# Reading a nanobody interface on Group-specific protein

The target is Group-specific protein, or possibly one domain of it. Its site is mostly helical, with aromatic and aliphatic side chains bordered by charged ones.

Target sequence: MRSVQDALYNWLTIKTVAEARPDDSAAKETYLLFQNMVYEEHKLRNVEVEKNEEMYLITYEINGERKSARFPLEAIDCFLDQMNREPEKYK

The binder is a 116-residue nanobody, with binding loops CDR1, CDR2 and CDR3.

Starting sequence: QLQLVESGGGLVQAGGSMRLSCAASGTIKYFPVGWHRQAPGKQRELVAKIYLGKGDYDDSVKGRFTISRDNTKNTVYLQMNSLKVEDTAVYYCAAGLPAFGEEAYWGQGTQVTVSS

Numbering runs sequentially along each chain, not by an antibody scheme. All structures and binding changes here are computed predictions, not measurements. Each candidate is made from, and compared with, the best design so far: the parent.

## The CDR loops at the site

Problem: In CDR1, T27 touches target A26 and E29, while K29 forms a salt bridge with target D24 and a hydrogen bond to the K91 backbone. Is T27Y with K29W favourable or unfavourable for binding?

Solution: Strongly unfavourable in the prediction, with no reliable pose. Losing the lysine's polar contacts or adding two bulky rings could be responsible.

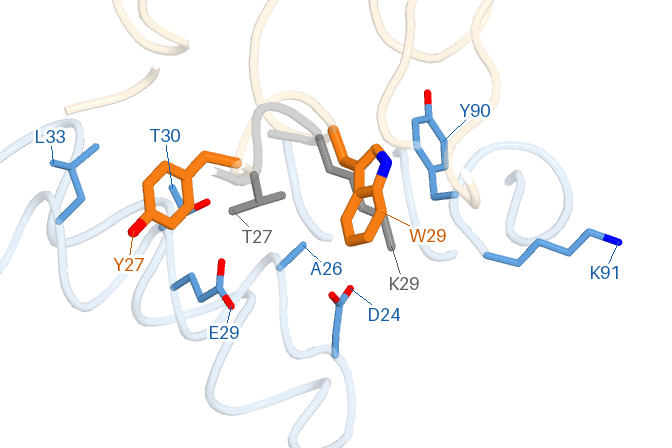
T27Y and K29W near target D24, A26, E29 and K91, with old side chains gray, new ones orange and target residues blue. Throughout, dashed lines are the polar contacts of just the one model drawn; some don't hold up in repeat predictions, and the text doesn't count them.

Problem: E103 in CDR3 has no steady target contact. Does E103D affect binding?

Solution: It seems to: predicted binding weakens, and the pose becomes uncertain. The contacts do not explain why.

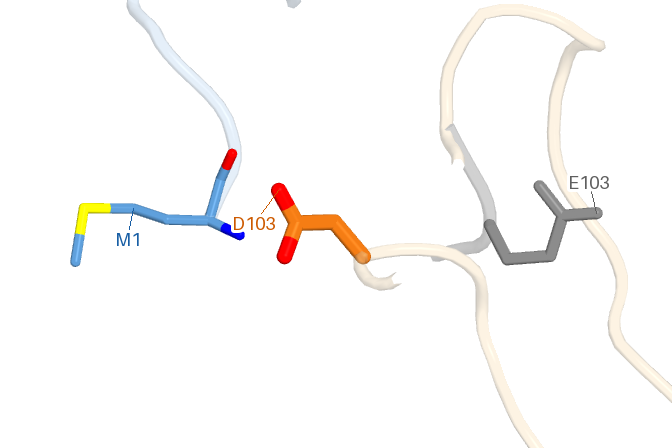
E103D, overlaid on the parent's pose, near target M1.

Problem: L52 in CDR2 rests against target Y90. Is binding stronger or weaker with L52F?

Solution: Neither; it is predicted to be about equal, so the parent stays. The ring touches target M83 as well as Y90, perhaps offset by binder A99 losing its backbone hydrogen bond to target N10.

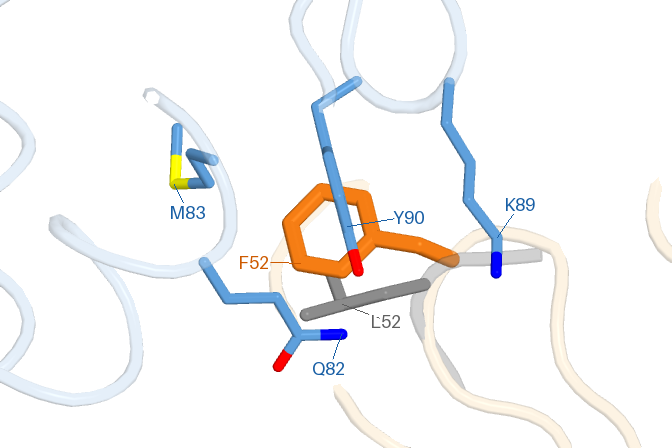
L52F near target M83 and Y90.

Problem: In CDR3, L97 touches target R2, N10 and F34, and F100 touches target D6 and Y9. Good or bad for binding: L97V with F100Y?

Solution: Bad, the model says, and it cannot place the binder confidently. Valine may reach too little surface, though the added hydroxyl could also matter.

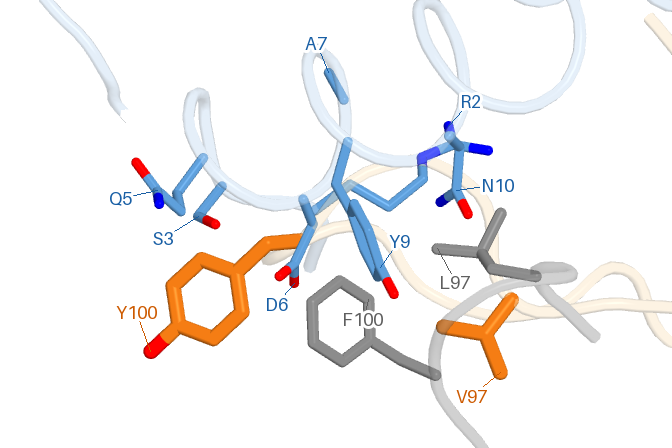
L97V and F100Y, overlaid on the parent's pose, near target R2, D6, Y9 and N10.

Problem: A99 in CDR3 touches target Y9, and its backbone hydrogen-bonds to target N10. Is A99Y favourable or unfavourable?

Solution: It looks neutral in the prediction and is not kept. The tyrosine meets target Y9, F71 and A75, and the loop gains backbone hydrogen bonds to target D6. Binder L97 and P98 both leave target F34, however, so gains and losses may cancel.

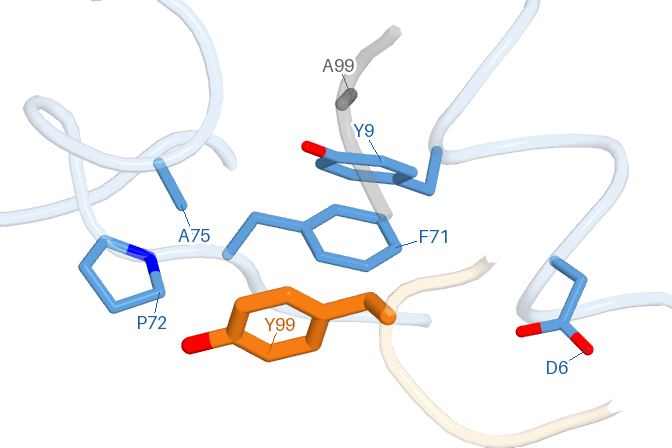
A99Y, with the parent overlaid on the new pose, near target D6, Y9, F71 and A75.

## Position 30 and its surroundings

Problem: Y30 in CDR1 sits among target I14, V17, A26, A27 and M83 and hydrogen-bonds to D24. Binder L52 touches target Y90. Does Y30K with L52R affect binding?

Solution: It seems to: predicted binding weakens greatly, and no dependable pose emerges. Both substitutions bring charge to largely nonpolar surfaces, which is probably costly.

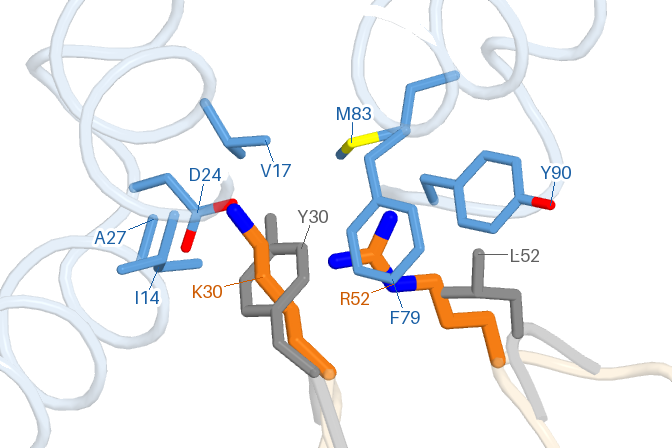
Y30K and L52R, overlaid on the parent's pose, near target I14, D24, M83 and Y90.

Problem: Y30L puts an uncharged, aliphatic side chain in that same pocket beside target I14 and D24. Stronger or weaker?

Solution: Much weaker by prediction, with the placement uncertain. Hydrophobicity alone seems insufficient, since leucine lacks both the ring and its hydroxyl.

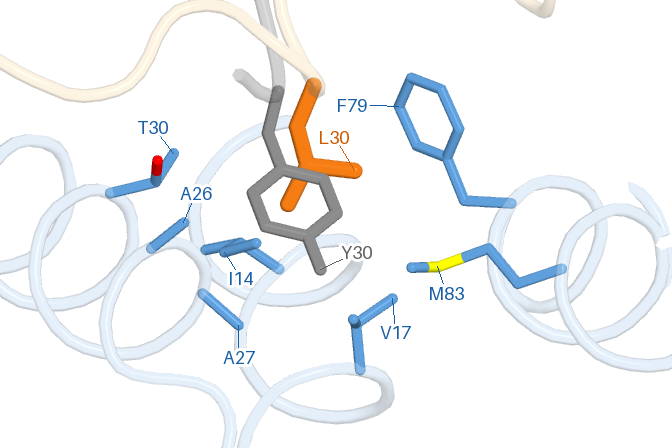
Y30L near target I14, V17, A27 and M83.

Problem: Binder Y30 occupies that pocket, while F100 lies against target D6 and Y9. Good or bad: Y30K with F100Y?

Solution: Very bad for predicted binding, and no pose is trustworthy. Given the leucine result, losing Y30 is the likelier cause, though neither substitution is isolated.

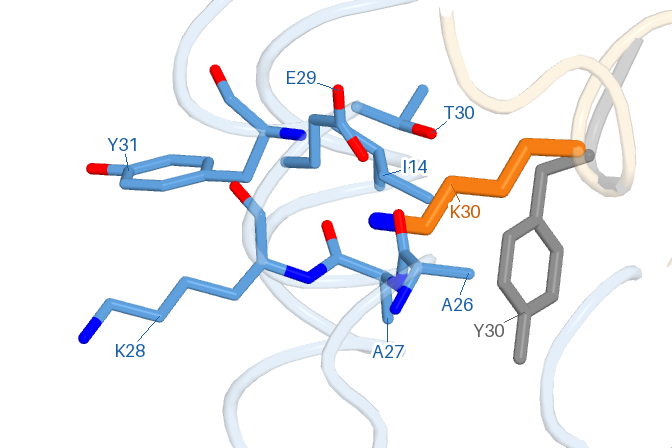
Y30K, overlaid on the parent's pose, near target I14, A26 and A27.

## Around target F34 and F79, and the rim by R2

Problem: Y51 in CDR2 touches target F79, and P98 in CDR3 touches target F34 and F79. Is Y51L with P98L favourable or unfavourable?

Solution: Favourable in the model, and this candidate becomes the parent. Both leucines touch target F79. L98 also reaches target T13 and N10, hydrogen-bonding to the latter through its backbone, and binder E102 no longer sits near the like-charged target D6. Replacing proline frees a backbone NH and may let the loop settle, but Y51L could contribute too.

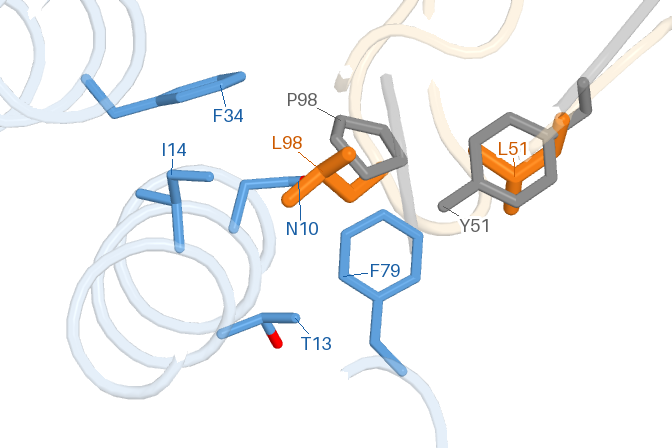
Y51L and P98L near target N10, T13 and F79.

Problem: Neither P32 in CDR1 nor E103 in CDR3 contacts the target steadily. Does P32V with E103D affect binding?

Solution: It seems to: predicted binding improves, and both are carried forward. V32 makes no steady contact, while D103 touches target R2. Binder L97 gains target I14, and L98 trades target N10 for Y9. Since E103D alone hurts the starting design, the gain may come from P32V reshaping the loops or depend on the new parent.

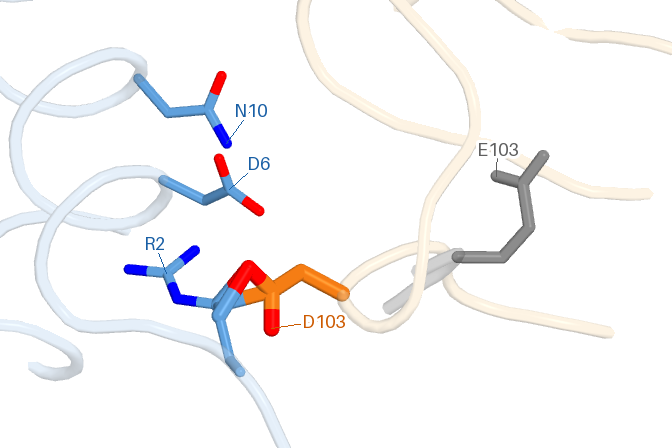
E103D near target R2, D6 and N10.

Problem: F31 in CDR1 lies against target T30, L33 and F34, and E102 in CDR3 against target M1 and R2. Stronger or weaker with F31Y and E102Q?

Solution: Weaker, as computed. Y31 loses target L33, and Q102 only grazes target R2 and D6. A hydroxyl may suit the nonpolar patch poorly, or removing the charge beside R2 may cost some attraction.

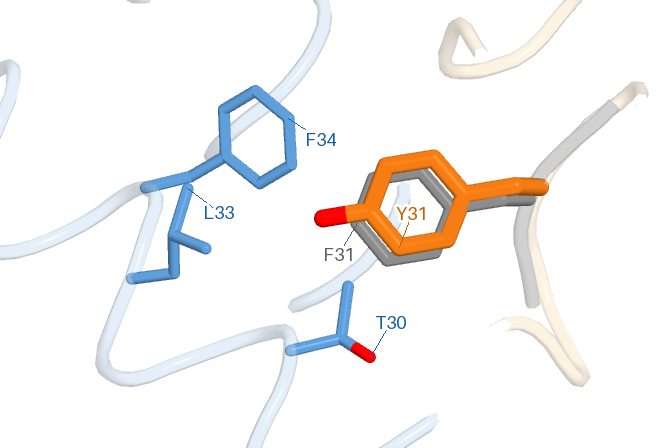
F31Y near target T30, L33 and F34.

## The nonpolar centre and its charged border

Problem: Binder Y30 now also touches target F79 and hydrogen-bonds to both R21 and D24. Good or bad: Y30D?

Solution: Very bad in the prediction, which finds no convincing pose. Aspartate would probably leave the pocket underfilled and repel target D24.

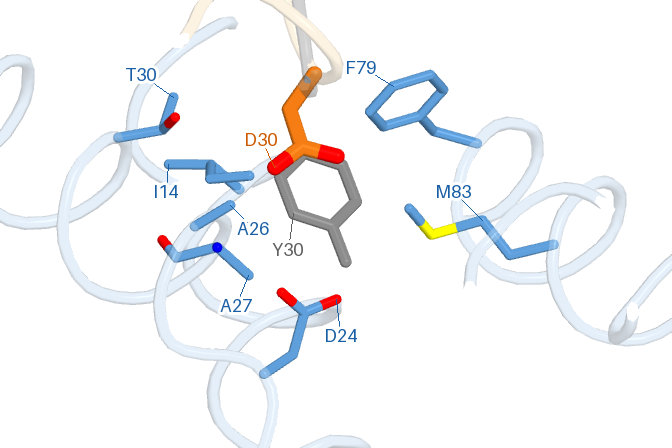
Y30D near target I14, D24, F79 and M83.

Problem: Binder T27 touches target A26 and E29, with a backbone hydrogen bond to E29. Is T27I favourable or unfavourable?

Solution: Unfavourable for modelled binding. Isoleucine keeps both neighbours but loses the hydrogen bond, and binder L98 leaves target T13. A small polar residue may position the backbone better here.

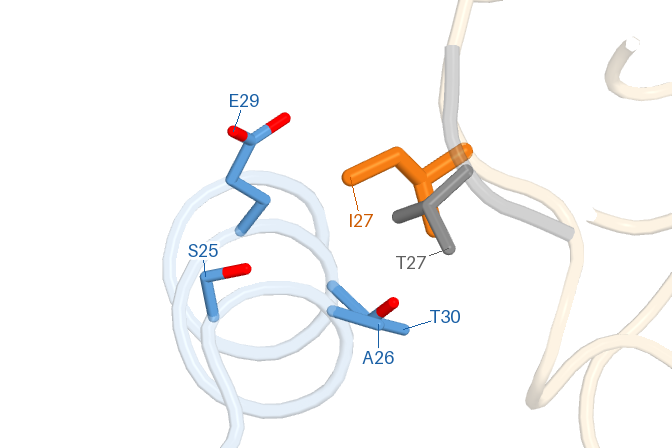
T27I near target A26 and E29.

Problem: In this parent, binder Y30 spans the pocket from target D24 to F79. Does Y30L affect binding here?

Solution: It seems to: predicted binding weakens. Leucine touches only target A27 and F79, both hydrogen bonds vanish, and binder K29 loses its salt bridge to target D24. The tyrosine apparently helps hold its neighbour in place.

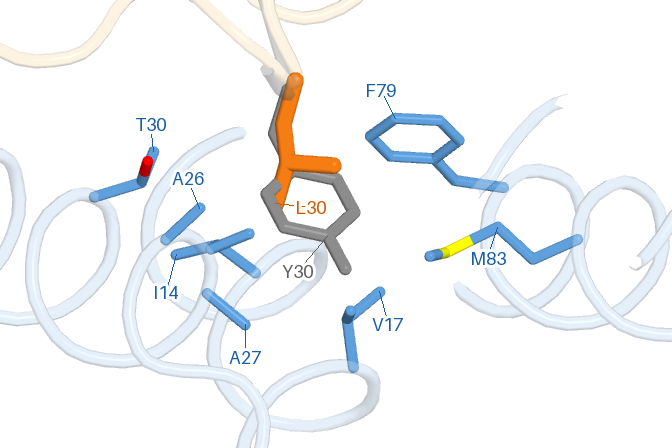
Y30L near target A27 and F79.

Problem: Binder L97 now rests on target N10, I14 and F34. Stronger or weaker with L97N?

Solution: Weaker, the model predicts. Asparagine touches target Y9 and N10 but gives up I14 and F34, which probably need a nonpolar partner.

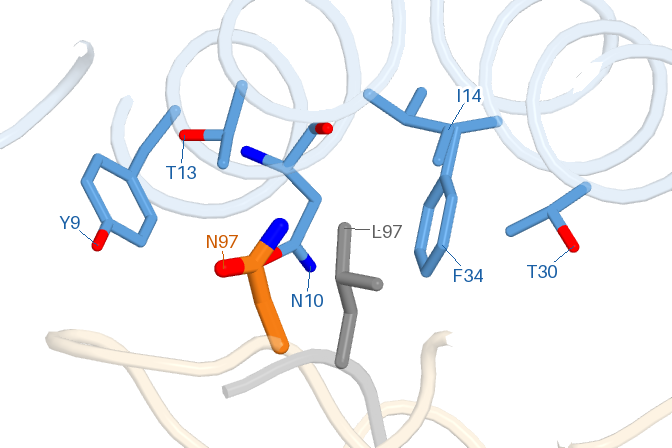
L97N near target Y9, N10, I14 and F34.

Problem: Binder Y30 fills its pocket, while K54 in CDR2 forms a salt bridge with target E86, close to the like-charged K89. Good or bad: Y30I with K54W?

Solution: Very bad for predicted binding, leaving the pose unresolved. This fits the other Y30 replacements, though removing the salt bridge may add to the damage.

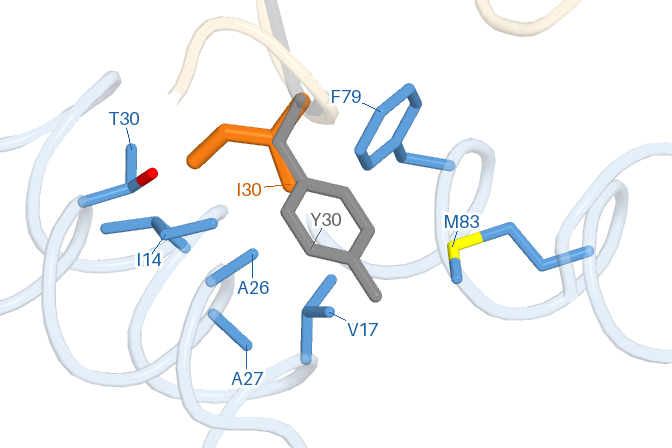
Y30I, overlaid on the parent's pose, near target I14, V17 and F79.

## The aromatic surface at target F79 and Y90

Problem: Binder L52 now touches target F79 and Y90. Is L52Y favourable or unfavourable?

Solution: Favourable by prediction, and this candidate becomes the parent. Tyrosine keeps both contacts and adds hydrogen bonds to target R21 and the Y90 backbone. The neutral result for L52F suggests that the hydroxyl makes the difference, although that candidate has a different parent.

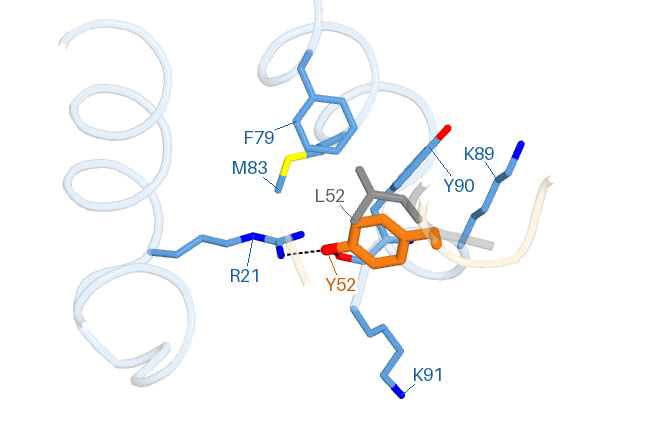
L52Y near target R21, F79 and Y90.

Problem: Binder L98 sits against target T13 and F79. Stronger or weaker with L98F?

Solution: Neither; predicted binding is about equal, and leucine stays. Phenylalanine keeps target F79 but loses T13, and binder Y52 leaves F79. The larger ring may compensate for those losses.

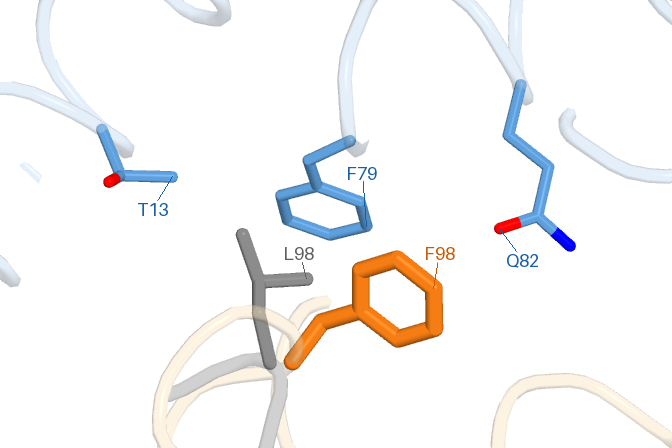
L98F near target T13, F79 and Q82.

## What the target wants from a binder

The best design carries P32V, Y51L, L52Y, P98L and E103D. It is predicted to bind far better than the starting design, with a confidently modelled interface.

Final sequence: QLQLVESGGGLVQAGGSMRLSCAASGTIKYFVVGWHRQAPGKQRELVAKILYGKGDYDDSVKGRFTISRDNTKNTVYLQMNSLKVEDTAVYYCAAGLLAFGEDAYWGQGTQVTVSS

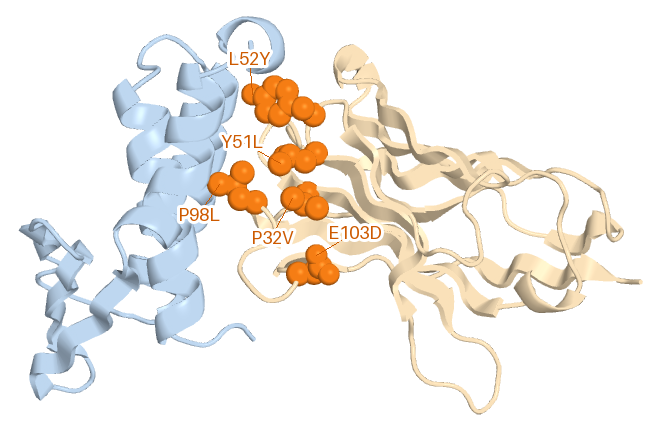
The final complex, with the target pale blue, the binder pale orange and the substituted side chains as orange spheres.

Above all, the predictions favour tyrosine at binder position 30, with its ring in a nonpolar pocket and hydrogen bonds to target R21 and D24. Every candidate replacing it fares worse. A tyrosine at 52 similarly combines packing on target F79 and Y90 with hydrogen bonding.

They also favour nonpolar side chains across the centre: binder F31 and L97 against target F34, and binder L51 and L98 against target F79. Phenylalanine serves about equally at 98. At the border, they support keeping the small polar T27 and, less certainly, the positive K29 opposite target D24. Binder V32 and D103 are supported only as a pair, as are L51 and L98, and the evidence for K29, F31 and F100 also comes from paired substitutions.

The predictions argue against aliphatic or charged residues at binder position 30, a polar residue at 97 and added hydrophobic bulk at 27. New contacts may also bring no benefit when they displace existing ones.